# Minibinder variants against the toxin RelE

The target is RelE, the toxin of a bacterial addiction module. Its binding site takes in a helical surface, nearby loops and part of a strand, and mixes aromatic side chains with positively charged ones.

Target sequence: MITYDLTTHADRQLRKLPIDLQRRIIKKIKFYIATDNPLYFADSIKGEAGKIYRFRIGNWRVICDWIDKNGGHIQILNIKPRPHAY

The binder has 92 residues and meets RelE through its first and second helices.

Starting sequence: QPKYTDADLKEIASFYRDVDDLAYEAAAEHGDEALAALFEEFLATVRDFFRAVKRGDDALSNELAARIIELLQELIGFGIIESYPSSFGARQ

Computed backbone of the complex, before any changes:
């Protein structure tokens, strides 16, 4: 059974968004978990531990750890907008 | 040989995200109630398809893939998409 949570930092980032965006982001994370294959919907990013993933939800990116315990756990680390072209 | 490779599933997931973005934009424009119901069924069917694939339930995943194709054809009819990737077809 895949679970998820947010760090204090990510939760603060989420709460600053308009409520419709908050709902969309959480609804999509829950949808990906409900597929039992959430990582198919993420891009893999090589971090120090090699387990950083990015979900793209509209114009927003949700950066997560994947913790391979108890059927899997997604910890949301950051919620930030898509970078602009420079 | 598995019916859906990792590459197939990634392409299906990527296409789902594209459709989801279009659905969100359509809802923001006060879209058709029939279109909204279509998107809701599409989401539920994709969820169940991925679960069936993970369980190795080939009969169910094939049935759900066929339903997904029907829903994609309806989305083409609404003008939401023009086509969909061949990965949605069963490997037979």
């Amino acid at each position: 059974m895949i679970t998820y949570d947010l760090t204090t930092h990510a939760d603060r980032q989420l709460r600053k968004l308009p409520i419709d965006l908050q709902r969309r982001i959480i609804k999509k994370i829950k949808f990906y978990i409900a597929t039992d294959n959430p990582l198919y919907f993420a891009d893999s990013i090589k971090g120090e531990a090699g387990k950083i993933y990015r979900f793209r939800i509209g114009n927003w990116r949700v950066i997560c750890d994947w913790i391979d315990k108890n059927g899997g756990h997604i910890q949301i680390l950051n919620i930030k907008p898509r970078p602009h072209a420079y | 040989q598995p019916k859906y490779t990792d590459a197939d599933l990634k392409e299906i997931a990527s296409f789902y995200r594209d459709v989801d973005d279009l659905a969100y934009e359509a809802a923001a424009e006060h879209g058709d109630e029939a279109l909204a119901a279509l998107f809701e069924e599409f989401l539920a069917t994709v969820r169940d398809f991925f679960r069936a694939v993970k369980r190795g339930d080939d009969a169910l995943s094939n049935e759900l893939a066929a339903r997904i194709i029907e829903l994609l054809q309806e989305l083409i009819g609404f003008g939401i998409i023009e086509s969909y990737p061949s990965s949605f077809g069963a490997r037979q």

All structures here are computed, and every outcome is a prediction drawn from the modelled interface, with nothing measured. Each mutant adds one substitution to the best design so far and is compared with that design.

## Charged positions on both helices

In p.Asp21Tyr, helix 1 of the binder exchanges an aspartate that forms a salt bridge with RelE Arg24 and a hydrogen bond to the backbone of RelE Gly58. Predicted affinity falls, and the starting design is kept. The tyrosine rests against Gly58 but makes neither polar interaction, and binder Asp20 stops packing against RelE Lys28. A neutral ring is probably a poor substitute for a carboxylate beside this basic patch.

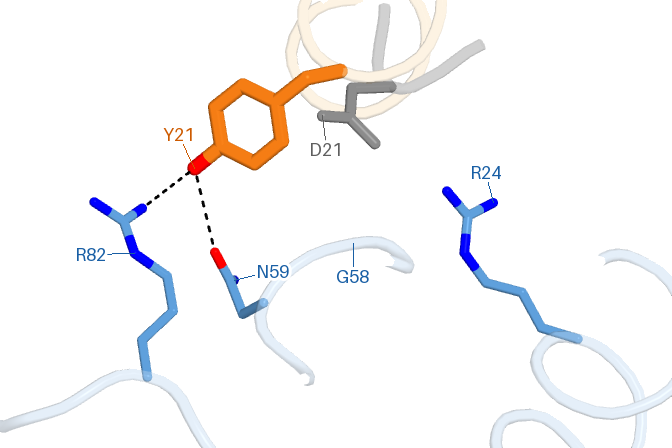
The site of p.Asp21Tyr, with the old side chain in gray, the new one in orange, and RelE Arg24, Gly58, Asn59 and Arg82 in blue. Dashes in these pictures mark polar contacts in a single prediction; the text counts only contacts that most of the models share.

On helix 2, p.Arg51Met replaces an arginine that lies against RelE Ala34 and Thr35, hydrogen-bonds to the Ala34 backbone and pairs with RelE Asp36. This mutant is a far poorer predicted binder and is dropped. Methionine keeps only the Thr35 contact. Binder Lys54 takes up a salt bridge with Asp36, but this apparently cannot replace a guanidinium group that serves both the acid and the backbone.

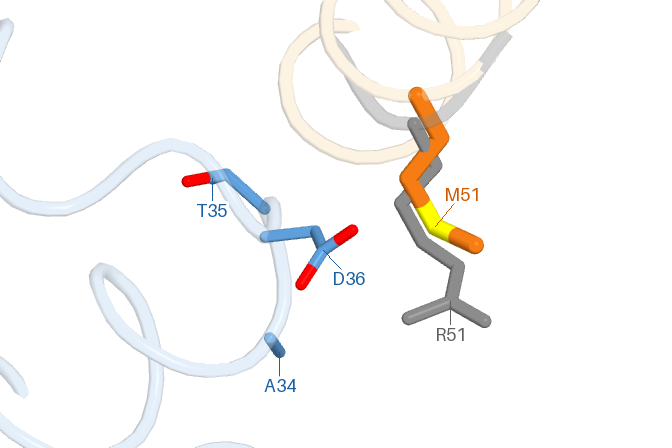
Substitution p.Arg51Met beside RelE Ala34, Thr35 and Asp36.

Binder Arg17, changed in p.Arg17Asn, touches RelE Phe41, hydrogen-bonds to its backbone and sits close to the positive charge of RelE Arg56. The mutant is predicted to bind more tightly and becomes the best design so far. Asparagine retains the backbone bond and adds hydrogen bonds to RelE Lys28 and Tyr32, while binder Tyr16 loses its bond to Lys28. Relief of charge repulsion and the new polar contacts probably both contribute.

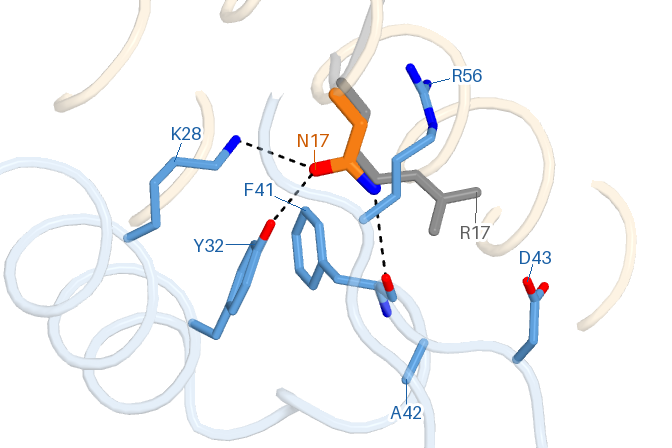
Substitution p.Arg17Asn among RelE Lys28, Tyr32, Phe41 and Arg56.

## Helix 1 and the N-terminal loop

The substitution p.Ala13Pro alters a binder alanine that nestles against RelE Tyr40 and Phe41. It is expected to reduce affinity, so alanine stays. Proline touches the same rings, and binder Tyr16 and Arg51 gain contacts, but binder Asp6 and Lys10 lose their hold on Tyr40. Proline lacks the amide hydrogen used in helical bonding, so it may distort this stretch of helix 1.

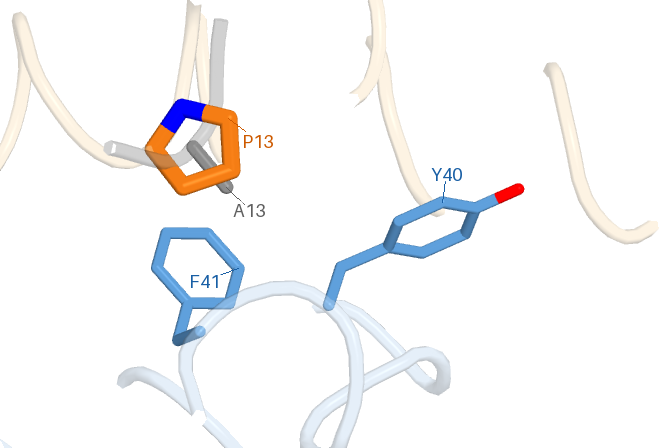
Substitution p.Ala13Pro with RelE Tyr40 and Phe41.

Next door, p.Ile12Arg replaces a binder isoleucine that has no lasting contact with the target. Predicted affinity rises, and the substitution is carried forward. Arginine makes no lasting contact either, but the interface shifts. Binder Ser14 now hydrogen-bonds to RelE Arg56, and binder Asn17 bonds to the Arg56 backbone and lies against RelE Tyr32. Meanwhile, binder Tyr16 leaves RelE Phe31 and Phe41, and binder Glu40 loses its salt bridge to RelE Lys27. The benefit seems indirect, perhaps arising from a change in how helix 1 is seated.

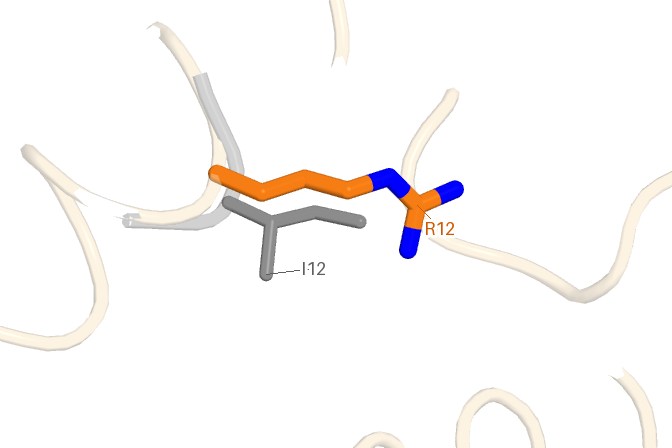
Substitution p.Ile12Arg, with no RelE residue near enough to be drawn.

In the binder's N-terminal loop, p.Lys3Leu changes a lysine that also has no steady partner on RelE. Predicted affinity is about the same, and lysine is retained. Leucine finds no partner either, which suggests that this position is too remote for the swap to matter.

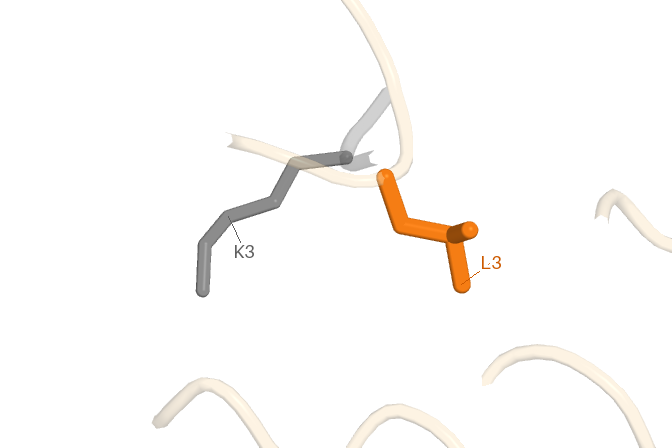
Substitution p.Lys3Leu, without any RelE residue in drawing range.

## Around RelE's basic patch

The reversal p.Asn17Arg, now made alongside binder Arg12, removes the asparagine that hydrogen-bonds to RelE Lys28, Tyr32 and the Arg56 backbone and leans on the Tyr32 ring. The mutant is predicted to bind more weakly and is set aside. Arginine makes none of these contacts and again puts a positive charge near Arg56. Binder Ser14 and Asp18 lose their links to Arg56, and binder Asp20 loses a backbone hydrogen bond with RelE Arg24. This supports the inference that a long, positive side chain is ill suited here.

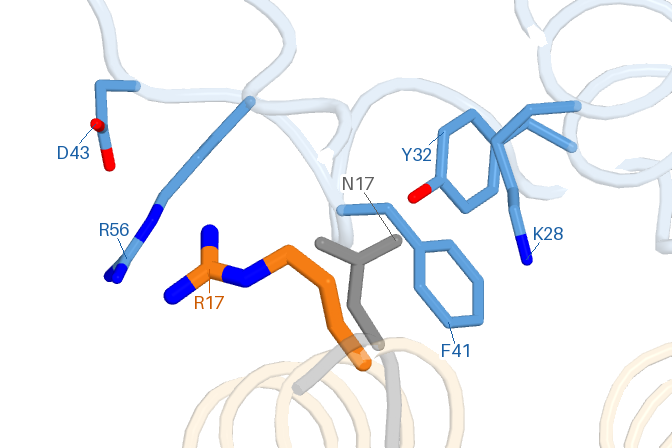
Substitution p.Asn17Arg surrounded by RelE Lys28, Tyr32, Phe41 and Arg56.

With p.Asn17Asp, the same binder asparagine, linked to RelE Lys28, Tyr32 and Arg56, gives way to an acid of similar size. Predicted affinity holds steady, so asparagine remains. Aspartate forms a salt bridge with Lys28 and keeps the Tyr32 contacts, but lacks the bond to the Arg56 backbone. Binder Asp21 loses its own bridge to Lys28 and its packing against RelE Gly58, and binder Asp20 loses its backbone bond with RelE Arg24. The new charge pair may largely displace an existing one.

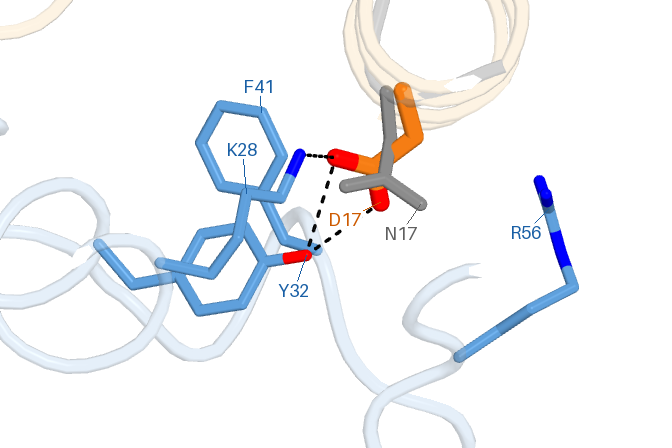
Substitution p.Asn17Asp near RelE Lys28, Tyr32, Phe41 and Arg56.

Further along helix 1, p.Tyr24Glu replaces a binder tyrosine that lies against RelE Arg24. The result is a comparable predicted binder, which is not adopted. Glutamate also rests against Arg24 but forms no salt bridge, and binder Asp21 no longer packs against RelE Gly58. Placing an opposite charge nearby seems insufficient when the charged groups do not pair.

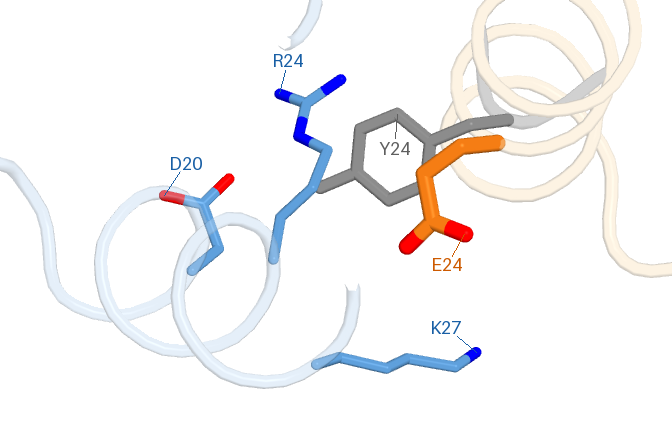
Substitution p.Tyr24Glu with RelE Asp20, Arg24 and Lys27.

In helix 2, p.Phe39Asp exchanges a binder phenylalanine that makes no persistent contact with RelE. The substitution is expected to enhance affinity, and this mutant takes over as the best design so far. Aspartate has no persistent contact of its own. Elsewhere, binder Asp21, Arg47 and Arg51 gain packing against RelE Ile57, Phe31 and Ala34, respectively, while binder Asp20 loses its backbone bond with RelE Arg24. A small adjustment of the helices or longer-range attraction to the basic patch could be responsible, though the contacts do not settle which.

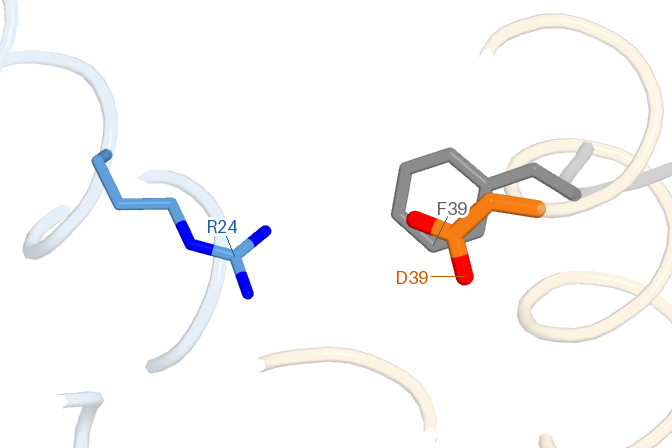
Substitution p.Phe39Asp and RelE Arg24.

## Beside RelE's tyrosines

Binder Lys10, replaced in p.Lys10Met, runs along RelE Tyr40 and hydrogen-bonds to the backbone of RelE Ala42. Little change in affinity is predicted, and lysine stays. Methionine gives up the hydrogen bond but still touches Tyr40, so the hydrocarbon part of the side chain may be what matters most here.

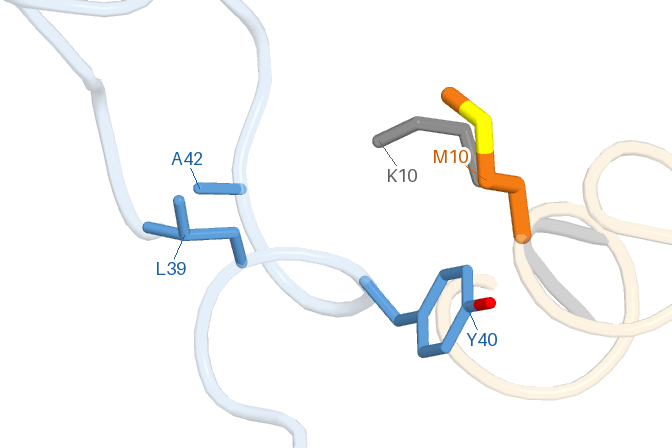
Substitution p.Lys10Met alongside RelE Leu39, Tyr40 and Ala42.

The neighbouring substitution p.Leu9Asn changes a binder leucine that also contacts RelE Tyr40. This mutant is predicted to bind about as tightly as the best design so far and is not carried forward. Asparagine stays against the tyrosine and adds a hydrogen bond to it. That bond may only offset the loss of hydrophobic surface and the cost of stripping water from an amide.

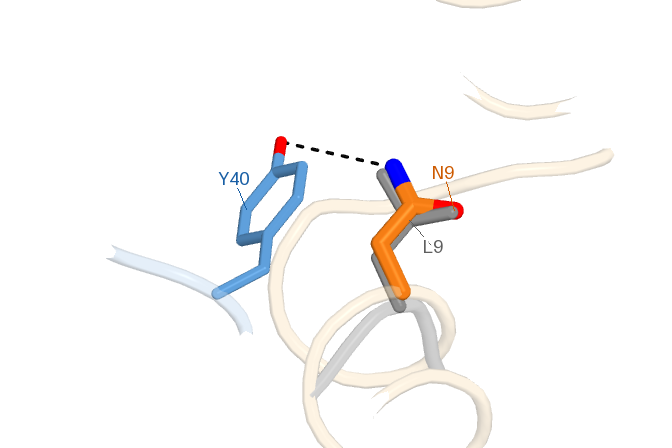
Substitution p.Leu9Asn next to RelE Tyr40.

In p.Asn17Trp, an indole takes the place of the binder amide that bonds to RelE Lys28, Tyr32 and the Arg56 backbone. Predicted affinity falls sharply, and asparagine is kept. Tryptophan presses against RelE Lys28, Tyr32, Arg56 and Ile57 but makes no hydrogen bonds to them. Binder Asp20 loses its packing against Lys28, and binder Asp21 loses its Lys28 salt bridge and Ile57 contact, although binder Phe50 and Lys54 gain contacts with RelE Asn37. The bulky ring probably crowds a polar network that accommodates asparagine or aspartate.

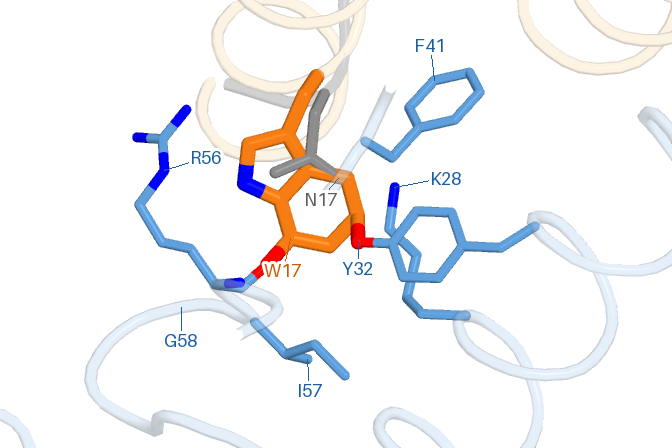
Substitution p.Asn17Trp amid RelE Lys28, Tyr32, Arg56 and Ile57.

## The flanks of the interface

The substitution p.Asp18Glu lengthens a helix 1 acid that forms a salt bridge with RelE Arg56. Predicted affinity is essentially unchanged, and aspartate is retained. Glutamate has no stable target contact, and the bridge between binder Arg51 and RelE Asp36 also disappears. The contacts do not explain why these losses are tolerated.

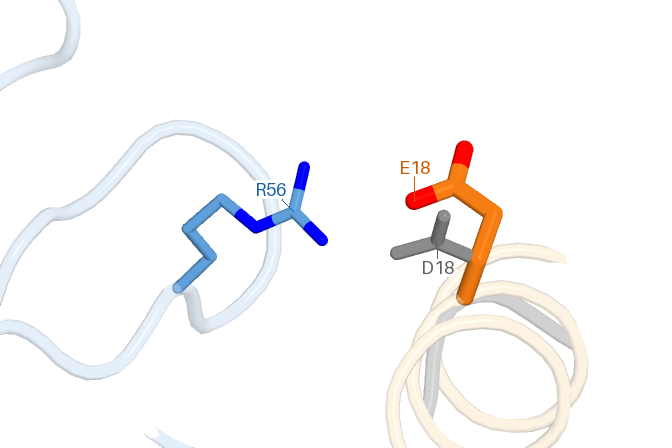
Substitution p.Asp18Glu with RelE Arg56.

Binder Tyr24, which leans on RelE Arg24, receives a larger ring in p.Tyr24Trp. The mutant is neither a better nor a poorer predicted binder, so tyrosine stays. Tryptophan keeps the contact, and binder Asp20 regains its backbone bond with Arg24. Since tyrosine, glutamate and tryptophan fare alike, this position appears permissive.

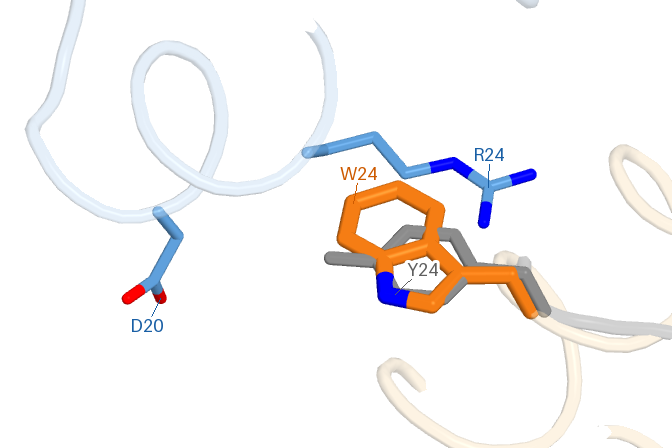
Substitution p.Tyr24Trp near RelE Asp20 and Arg24.

On helix 2, p.Lys54Arg replaces a binder lysine that touches RelE Asp36 and hydrogen-bonds to its backbone. No appreciable effect on affinity is expected, and the best design so far stands. Arginine contacts both Asp36 and RelE Asn37, with its hydrogen bond going to Asn37. This looks like an even trade within the same target loop.

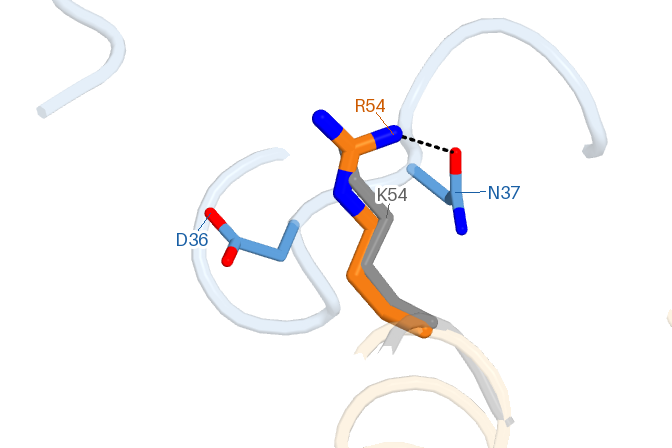
Substitution p.Lys54Arg beside RelE Asp36 and Asn37.

## The whole interface

The best design overall carries p.Ile12Arg, p.Arg17Asn and p.Phe39Asp. It is a far better predicted binder than the starting design, and its interface is modelled with confidence.

Final sequence: QPKYTDADLKERASFYNDVDDLAYEAAAEHGDEALAALDEEFLATVRDFFRAVKRGDDALSNELAARIIELLQELIGFGIIESYPSSFGARQ

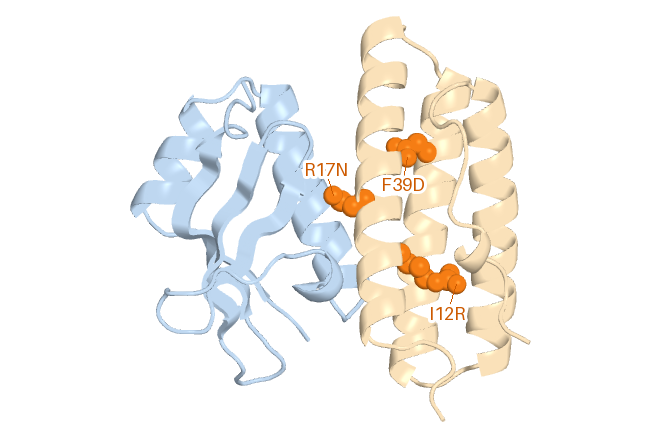
The final complex, with RelE in pale blue, the binder in pale orange and the side chains that differ from the start as orange spheres.

The predictions favor a binder that meets RelE's basic patch with compact polar and acidic side chains. Binder position 17 does best with asparagine or aspartate, either of which reaches RelE Lys28 and Tyr32. Binder Asp20 and Asp21 pair with RelE Arg24 and Lys28, while binder Ser14 and Asp18 engage RelE Arg56. On helix 2, arginine is favored at position 51. Its bond to the RelE Ala34 backbone may matter more than its salt bridge, which one mutant loses at no predicted cost.

Around RelE Phe31, Tyr40 and Phe41, the modelled interface relies on packing by binder Leu9, Ala13, Leu43, Val46 and Phe50, joined by Asp6, Lys10 and Arg47, although most of these positions are not varied here. Binder positions 3, 9, 10, 18, 24 and 54 tolerate the substitutions tried. Binder Arg12 and Asp39 are favored despite having no steady contact with RelE, so positions outside the contact surface also deserve attention.

The predictions argue against a long positive side chain or a bulky ring at binder position 17, against proline within helix 1 at position 13, and against trading the charged, hydrogen-bonding groups of Asp21 and Arg51 for more hydrophobic side chains.